The starting design was a nanobody directed at Rpo11, a subunit of DNA-directed RNA polymerase, from a Candidatus Aenigmatarchaeota archaeon.

The target: MNVKVLEDKKEKLLLEFEDETETITNLLATQIWNEKGEAAAVRDHPFIENPKLVVIGRNPKRLLTKASTALEEQCDEFKEKFRRALEK

The starting nanobody: QVQLVETGGGSVQAGDSLTLSCAASERTLRLLYSGWYRQVPGKEREPVAALNVGSGITNYADSVEGRFTISRDNAKNTMYLRMSSLKPEDTAVYYCAAIYQSGYGDYSRYWGQGTQVTVSS

Here is the predicted structure of the unmutated complex.
Amino acid sequence: MNVKVLEDKKEKLLLEFEDETETITNLLATQIWNEKGEAAAVRDHPFIENPKLVVIGRNPKRLLTKASTALEEQCDEFKEKFRRALEK
Amino acid sequence: QVQLVETGGGSVQAGDSLTLSCAASERTLRLLYSGWYRQVPGKEREPVAALNVGSGITNYADSVEGRFTISRDNAKNTMYLRMSSLKPEDTAVYYCAAIYQSGYGDYSRYWGQGTQVTVSS
């Protein structure tokens, strides 16, 4: 996964994700909403163009960082639940 | 400039339903995100519901999930929040927000002016 910054403004961040599907942008958009931010996942041509994420708000980098941390925590929760299920 | 106008607010009793509408002044821009927010005096504006248009994914605040539904009508370029089983704690000013694509790589967010919803016991 390679992340390109297309815009980096005080209240707007536009990212492009190389070698990814819209799954990552959809997950991040959901988590940014959970952090009380606004984000849109965009992919005009799923076979040609890379997925993009636009994040709008007072501090879009902080929103993205918090969203990424939340996804990491969800992965940790899944690993623990999976481990417990296998022990039974 | 895009202007968003909320309508459908008002005073109702607990258990009633209301549908809020949000109309955009421009019909040529590509809608990417539709959101509804609410604010009680003295508190921060809080997210209520969101629709990411490309994916169709919706999100709801825990306090409204199962009672509120976000939607839109492409033909009318109008966004909706259907609110059912209203509670006094839903009393707030409701704002719509949208992110539009106006050109290649040009993404902007717009806010409405707000509409009051008051729910009495």
């Amino acid at each position: 996964m390679n992340v390109k910054v297309l815009e980096d403004k005080k209240e707007k961040l536009l990212l492009e994700f190389e070698d990814e599907t819209e799954t990552i942008t959809n997950l991040l958009a959901t988590q940014i909403w959970n952090e009380k931010g606004e984000a849109a996942a965009v992919r005009d041509h799923p076979f040609i163009e890379n997925p993009k994420l636009v994040v709008i708000g007072r501090n879009p980098k902080r929103l993205l960082t918090k969203a990424s941390t939340a996804l990491e925590e969800q992965c940790d929760e899944f690993k623990e639940k999976f481990r417990r299920a296998l022990e039974k | 400039q895009v202007q968003l106008v909320e309508t459908g607010g008002g005073s109702v009793q607990a258990g009633d339903s209301l549908t809020l509408s949000c109309a955009a002044s421009e019909r040529t821009l590509r809608l990417l995100y539709s959101g509804w927010y609410r604010q009680v005096p003295g508190k921060e504006r809080e997210p209520v519901a969101a629709l990411n248009v490309g994916s169709g994914i919706t999100n709801y605040a825990d306090s409204v999930e199962g009672r509120f539904t976000i939607s839109r009508d492409n033909a009318k370029n109008t966004m909706y929040l259907r609110m059912s089983s209203l509670k006094p704690e839903d009393t707030a000013v409701y704002y719509c927000a949208a992110i539009y694509q106006s050109g290649y790589g040009d993404y902007s967010r717009y806010w409405g002016q707000g509409t009051q919803v008051t729910v009495s016991s």

The structures we will look at, and the effect of every mutation, were computed rather than measured. Residues are numbered sequentially along each chain, without an antibody numbering scheme.

The nanobody lay across a helix and neighbouring strands. Its P47, A50 and N59 gathered around the target's helical W33, while N52 hydrogen-bonded to the backbone of target A39 and A41. From CDR3, Y107 rested against target L14, V42 and V54, and I99 against I56. Two salt bridges joined binder R30 to target D44 and binder R109 to target E38.

Each mutant was built on the best design so far, which we will call the template.

## Mutant 1: Q101N

Binding was evaluated for Q101N, which was predicted neither to help nor to hurt. In CDR3, the glutamine had only grazed target D44, and the shorter asparagine hydrogen-bonded to it. That bond apparently added little, and the template stayed.

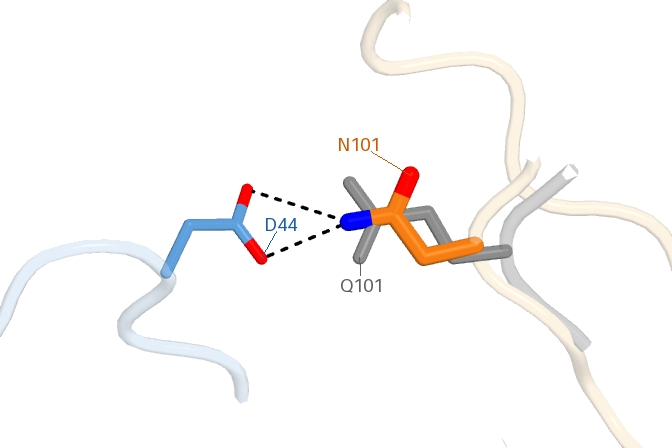
Q101N beside target D44, with the old side chain gray, the new one orange and target residues blue. In every panel, a dashed line is a polar contact in that particular model; the text follows the consensus of the predictions, so the two can differ.

## Mutant 2: N52A and Y107F

With N52A and Y107F made, binding was predicted to be far poorer. Alanine in CDR2 gave up the hydrogen bonds to the backbone of target A39 and A41, whereas phenylalanine kept the tyrosine's contacts. That cast suspicion on N52A, although the pair was not separated.

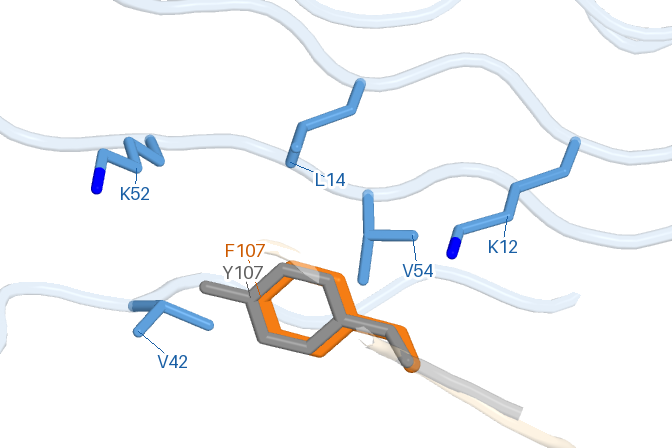
Y107F among target K12, L14, V42, K52 and V54.

## Mutant 3: R30V and N59Y

Introduced together, R30V and N59Y gave a predicted affinity that was badly compromised. Valine in CDR1 lost the salt bridge to target D44. The tyrosine in CDR2 lay against target T30 and W33, but binder N52 lost its backbone bonds, perhaps because the bulky ring disturbed the loop.

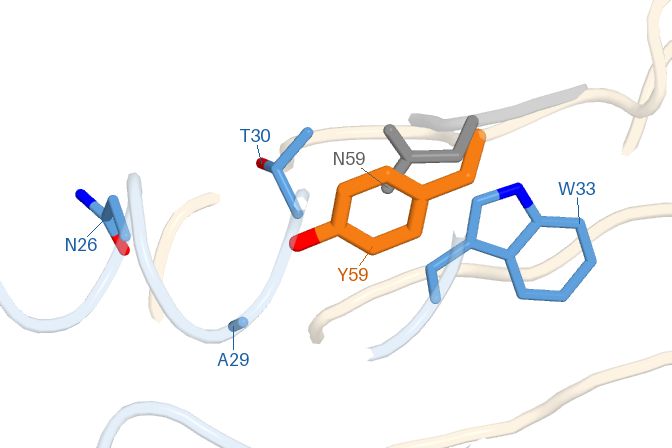
N59Y near target N26, A29, T30 and W33.

## Mutant 4: R109L

In predicted binding, R109L was an improvement and became the template. Leucine kept this CDR3 position against target E38 and I56 but gave up the salt bridge to E38, and binder N52 lost its bond to A39. A compact nonpolar side chain beside I56 was plausibly worth more than the charge pair.

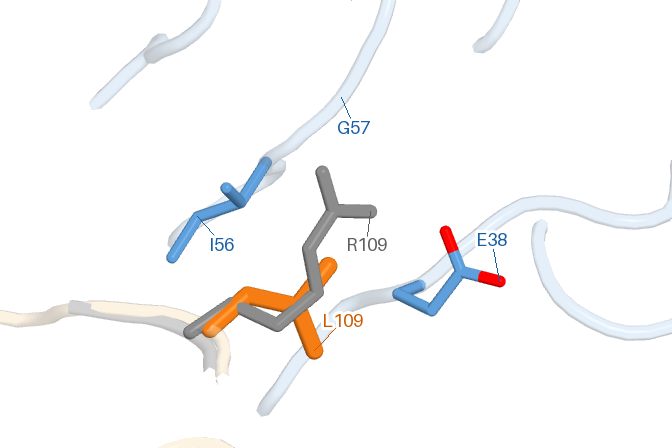
R109L with target E38, I56 and G57.

## Mutant 5: Y33F and Y104P

The Y33F and Y104P variant was predicted to bind less avidly than the template. Phenylalanine in CDR1 still met target E38 and added W33. Proline in CDR3, however, abandoned the tyrosine's contact with target E49 and its hydrogen bond to K52, the more visible cost.

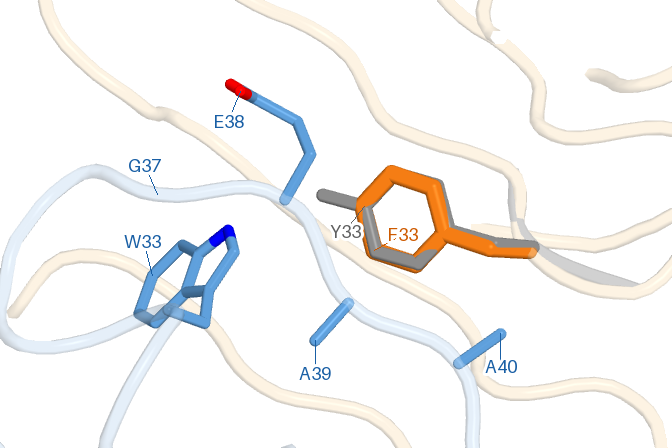
Y33F near target W33, G37, E38, A39 and A40.

## Mutant 6: N52S and Y104L

We come next to N52S with Y104L, which hurt predicted binding. Serine lost the bond to the backbone of target A41, presumably for lack of reach. Leucine left target E49 and K52 and merely brushed D44. Either loss could have mattered.

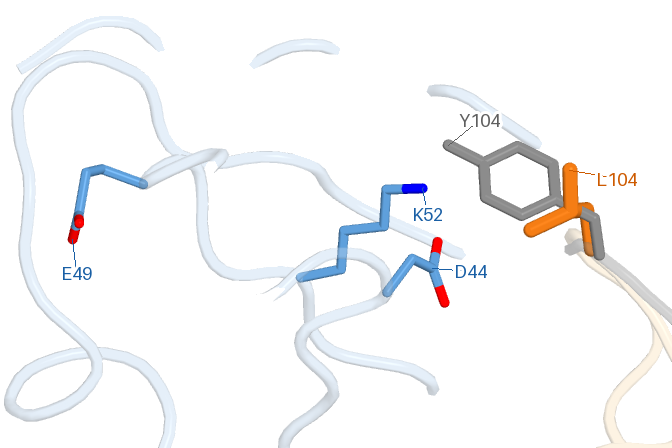
Y104L near target D44, E49 and K52.

## Mutant 7: I57T and L109R

Once I57T and L109R were made, binding was expected to be poorer. Threonine in CDR2 let go of target N26 and only skimmed T30. Arginine restored the salt bridge to target E38, but it also undid the earlier gain, which may have been explanation enough.

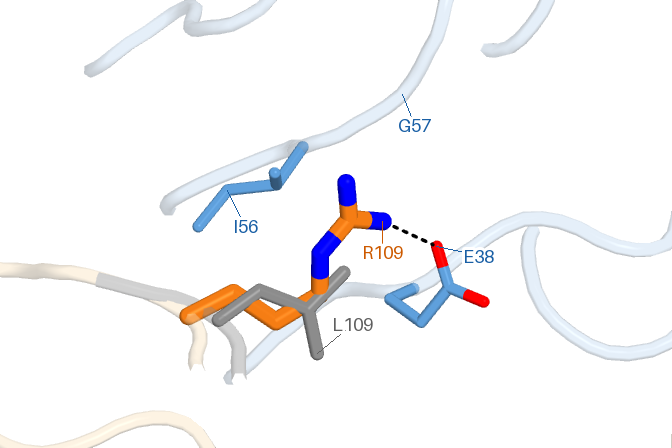
L109R with target E38, I56 and G57.

## Mutant 8: R30P

R30P left the computed affinity compromised. The salt bridge to target D44 vanished, although binder Q101 and Y107 picked up hydrogen bonds to that residue. Binder Y104 also lost its bond to target K52, so proline's rigid backbone may have unsettled the neighbouring loops.

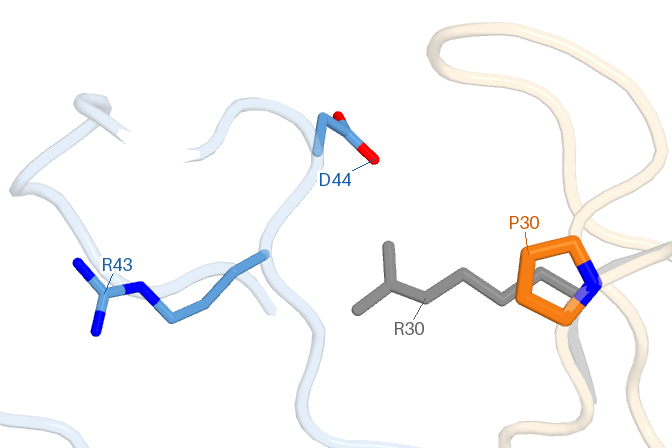
R30P near target R43 and D44.

## Mutant 9: I99L and G105P

I99L with G105P was a large step backward in predicted binding. The pose shifted, and residue 99 traded target E38, A39 and I56 for V54. Proline, like the glycine before it, made only glancing contacts, while binder Y107 lost its hold on target V54. Altered branching or a stiffer CDR3 could each have spoiled the fit.

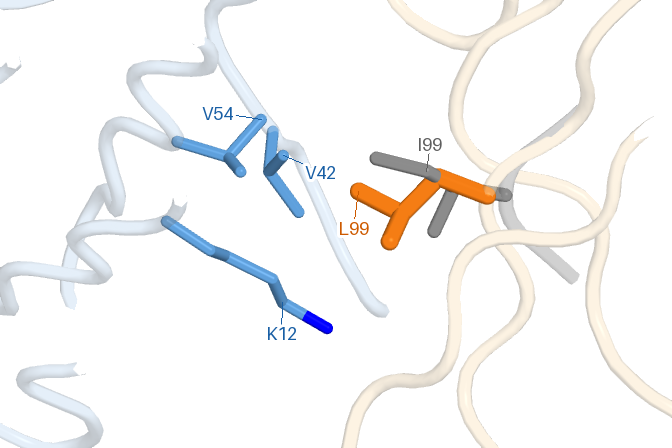
I99L near target K12, V42 and V54, with the old binder laid onto the new pose.

## Mutant 10: S55T and Y107W

The variant carrying S55T and Y107W was expected to bind far less avidly. Serine in CDR2 had hardly reached target N26, while the tyrosine had nestled among K12, L14, V42 and V54. Tryptophan may have been too large, but the mutant could not be placed reliably, so its contacts gave no answer.

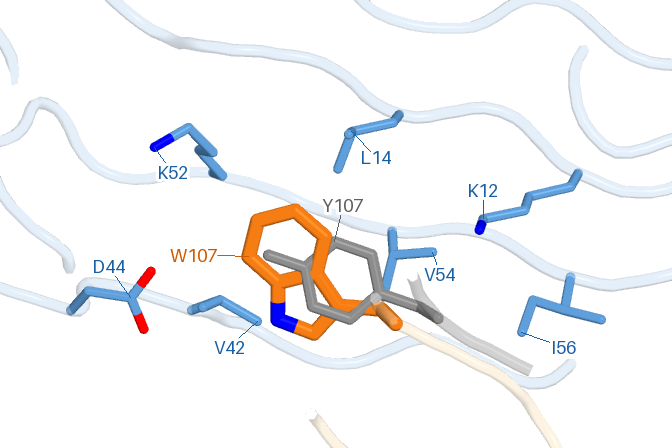
Y107W with target K12, L14, V42, D44, K52, V54 and I56.

## Mutant 11: Y33A and G105K

Y33A with G105K neither helped nor hurt predicted binding, so the template stayed. Alanine met target A40 instead of E38, and lysine lay against L14 while bonding to K12 through the backbone. Around target W33, binder Y37 moved in as P47 and N59 lost contact. Gains and losses may have cancelled.

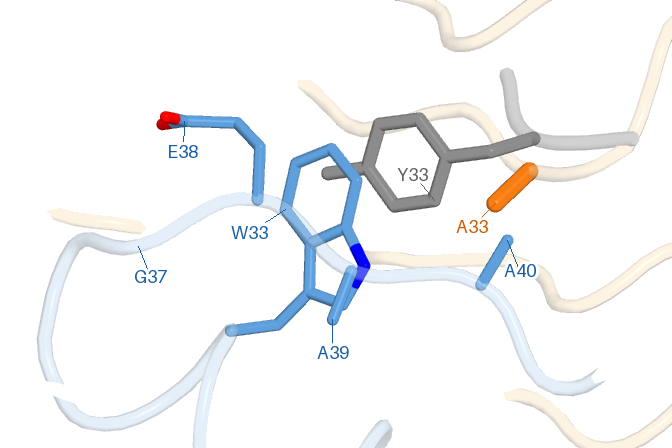
Y33A near target W33, G37, E38, A39 and A40.

## Mutant 12: R30K

With R30K, binding was expected to be comparable, and the mutation was not kept. Lysine retained the positive charge but scarcely reached target D44. This suggested that the salt bridge was contributing little.

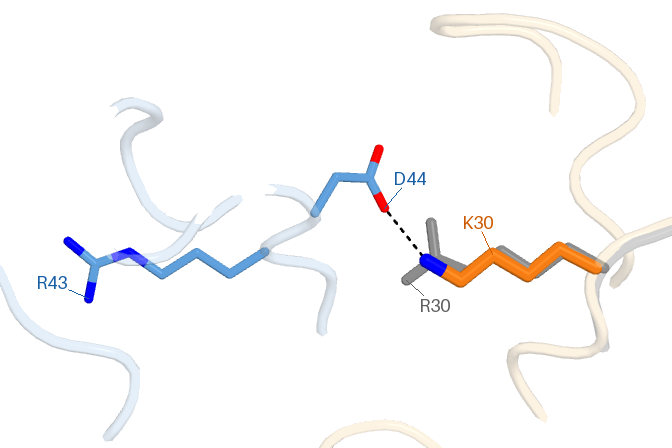
R30K near target R43 and D44.

## Mutant 13: Y33F and Y107D

Y33F and Y107D together gave a severely compromised predicted affinity. Phenylalanine exchanged target E38 for W33. Aspartate kept a contact with target K12 but lost L14, V42 and V54. A short, charged side chain is a poor match for such a hydrophobic patch, making it the likelier cause.

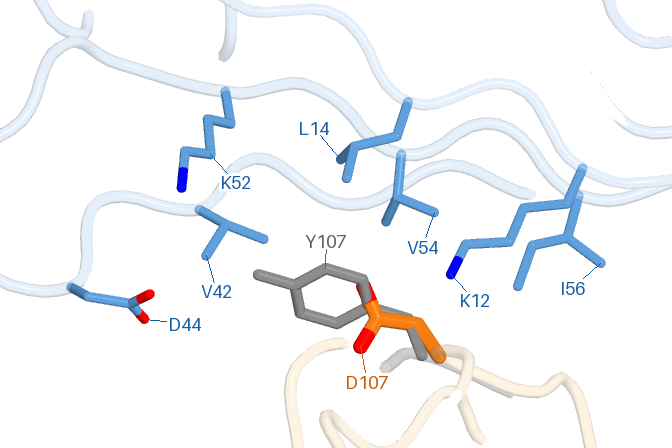
Y107D with target K12, L14, V42, D44, K52, V54 and I56.

## Mutant 14: N59Q and Y107F

In modelled binding, N59Q with Y107F was an improvement, and both entered the template. The longer glutamine stayed against target W33 and reached further along the helix, hydrogen-bonding to N34 and the backbone of T30. Phenylalanine still covered target L14, V42 and V54 without needing a hydroxyl. Binder N52 lost its remaining backbone bond and I57 left target N26, so the gain came despite losses, and we cannot assign it to one mutation.

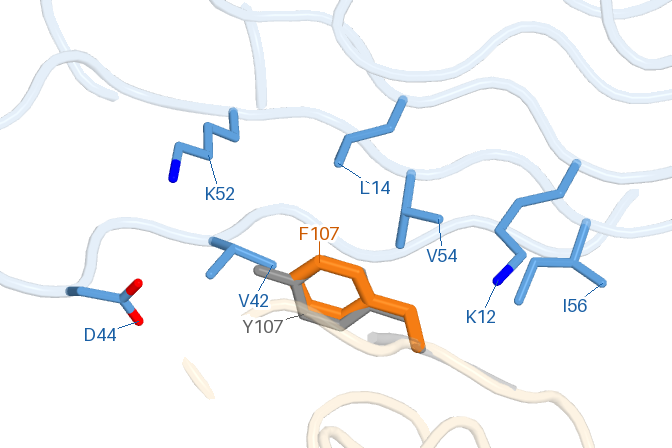
Y107F with target K12, L14, V42, D44, K52, V54 and I56.

## Mutant 15: N52Q and G105L

The N52Q and G105L variant was predicted to bind more avidly, and it became the template. Where asparagine had been left skimming the target, glutamine reached the backbone of A39 and A41 and restored both hydrogen bonds. Leucine replaced a nearly idle glycine and settled against target L6, L14 and K52. Either or both could have supplied the gain.

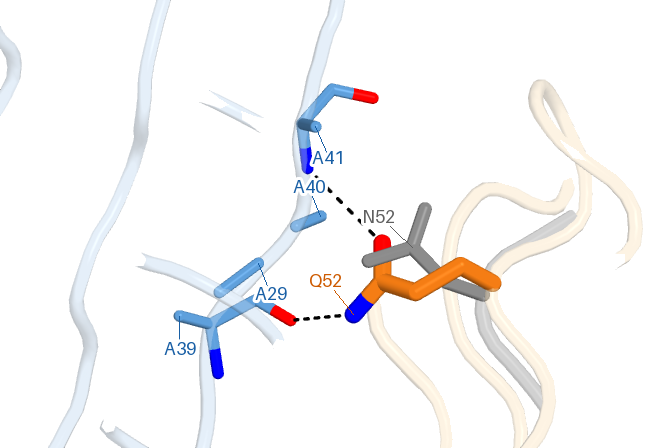
N52Q near target A29, A39, A40 and A41.

## Mutant 16: A50L and L109I

Binding was next evaluated for A50L with L109I, which was predicted to hurt it greatly. Residue 50, in CDR2, still touched target W33, and residue 109 still touched E38 and I56, although binder L105 lost target L6. These contacts hardly explained so large a drop; crowding at W33 was one possibility.

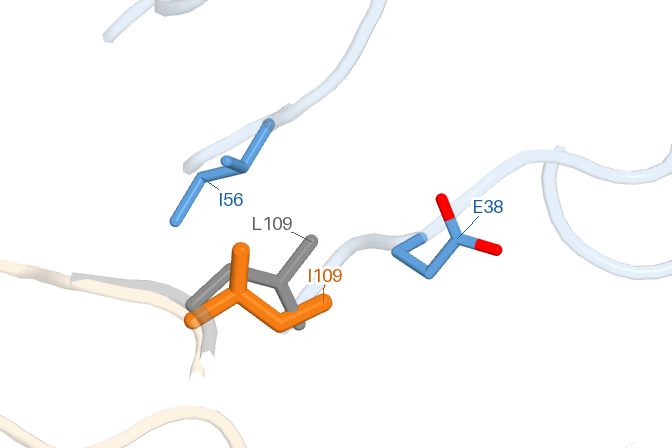
L109I with target E38 and I56.

## Mutant 17: Q52I and S108M

With Q52I and S108M in place, binding was expected to be much poorer. Isoleucine leaned against target A29 and T30, but its side chain could not hydrogen-bond to A39 and A41. Methionine in CDR3 only grazed target I56, as serine had, which pointed toward position 52.

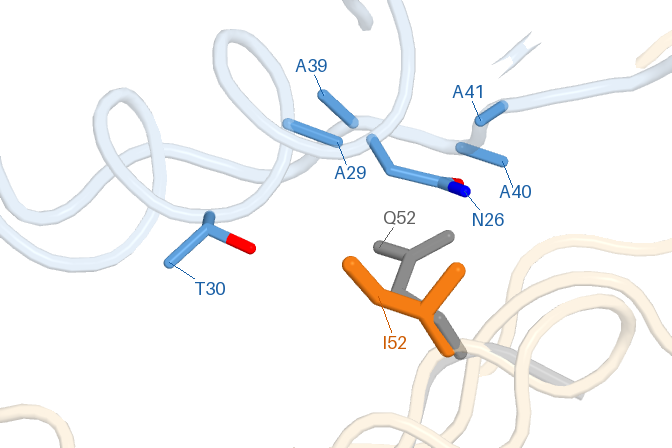
Q52I near target N26, A29, T30, A39, A40 and A41.

## Mutant 18: L32G and Y33A

Introduced into CDR1, L32G and Y33A compromised the predicted affinity. The leucine had made only light contact with target A40 and V42, and glycine kept just a trace at A40. Alanine met A40 but gave up W33 and E38. Y33A had been tolerated in another setting, so glycine's flexibility may have contributed.

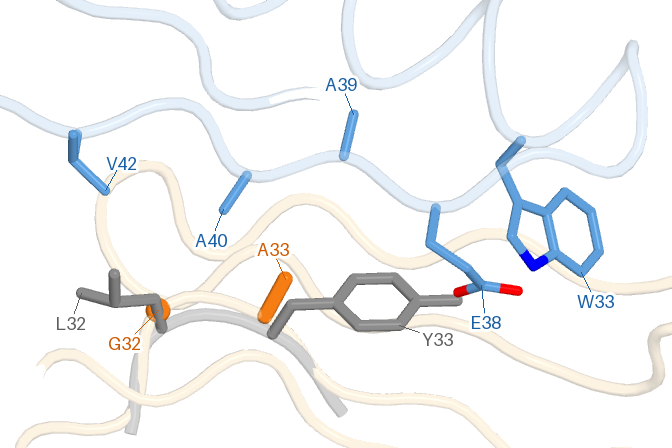
Y33A and L32G near target W33, E38, A39, A40 and V42.

## Mutant 19: R30L

In predicted binding, R30L was neither a gain nor a loss, and the template stayed. Leucine made no lasting target contact, so the salt bridge to D44 again looked dispensable. The earlier trouble with proline therefore probably involved more than lost charge.

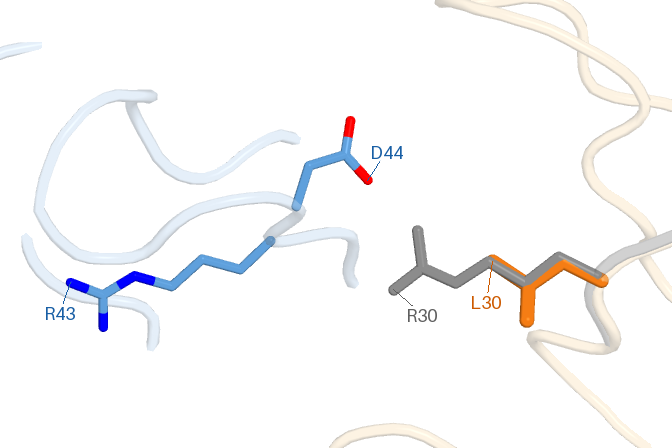
R30L near target R43 and D44.

## What the target wants

The best design was mutant 15, which carried N52Q, N59Q, G105L, Y107F and R109L. It had a confidently modelled interface and was predicted to bind far better than the start.

Its sequence: QVQLVETGGGSVQAGDSLTLSCAASERTLRLLYSGWYRQVPGKEREPVAALQVGSGITQYADSVEGRFTISRDNAKNTMYLRMSSLKPEDTAVYYCAAIYQSGYLDFSLYWGQGTQVTVSS

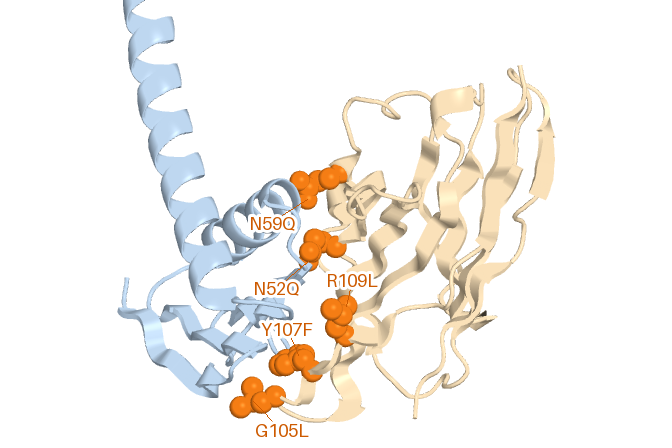
The final complex, with the target pale blue, the binder pale orange and side chains that differ from the start as orange spheres.

So what did the predictions favor? On the target's strands, they favored nonpolar side chains from CDR3: F107 over L14, V42 and V54, L105 beside L6 and L14, and I99 and L109 against I56. Leucine at 109 was the one gain traced to a single mutation.

Elsewhere they favored long, neutral hydrogen-bonding side chains, with binder Q52 reaching the backbone of target A39 and A41, and Q59 reaching T30 and N34. Binder Y33, P47 and the small A50 lay around target W33, Y37 bonded to E38, and Y104 to E49. Salt bridges counted for less, since position 30 accepted lysine or leucine.

The predictions argued against proline at binder position 30 and arginine at 109. More tentatively, because these came in pairs, they disfavored aspartate or tryptophan at 107, short or nonpolar residues at 52, extra bulk at 50, an aromatic ring at 59, and proline at 104 or 105.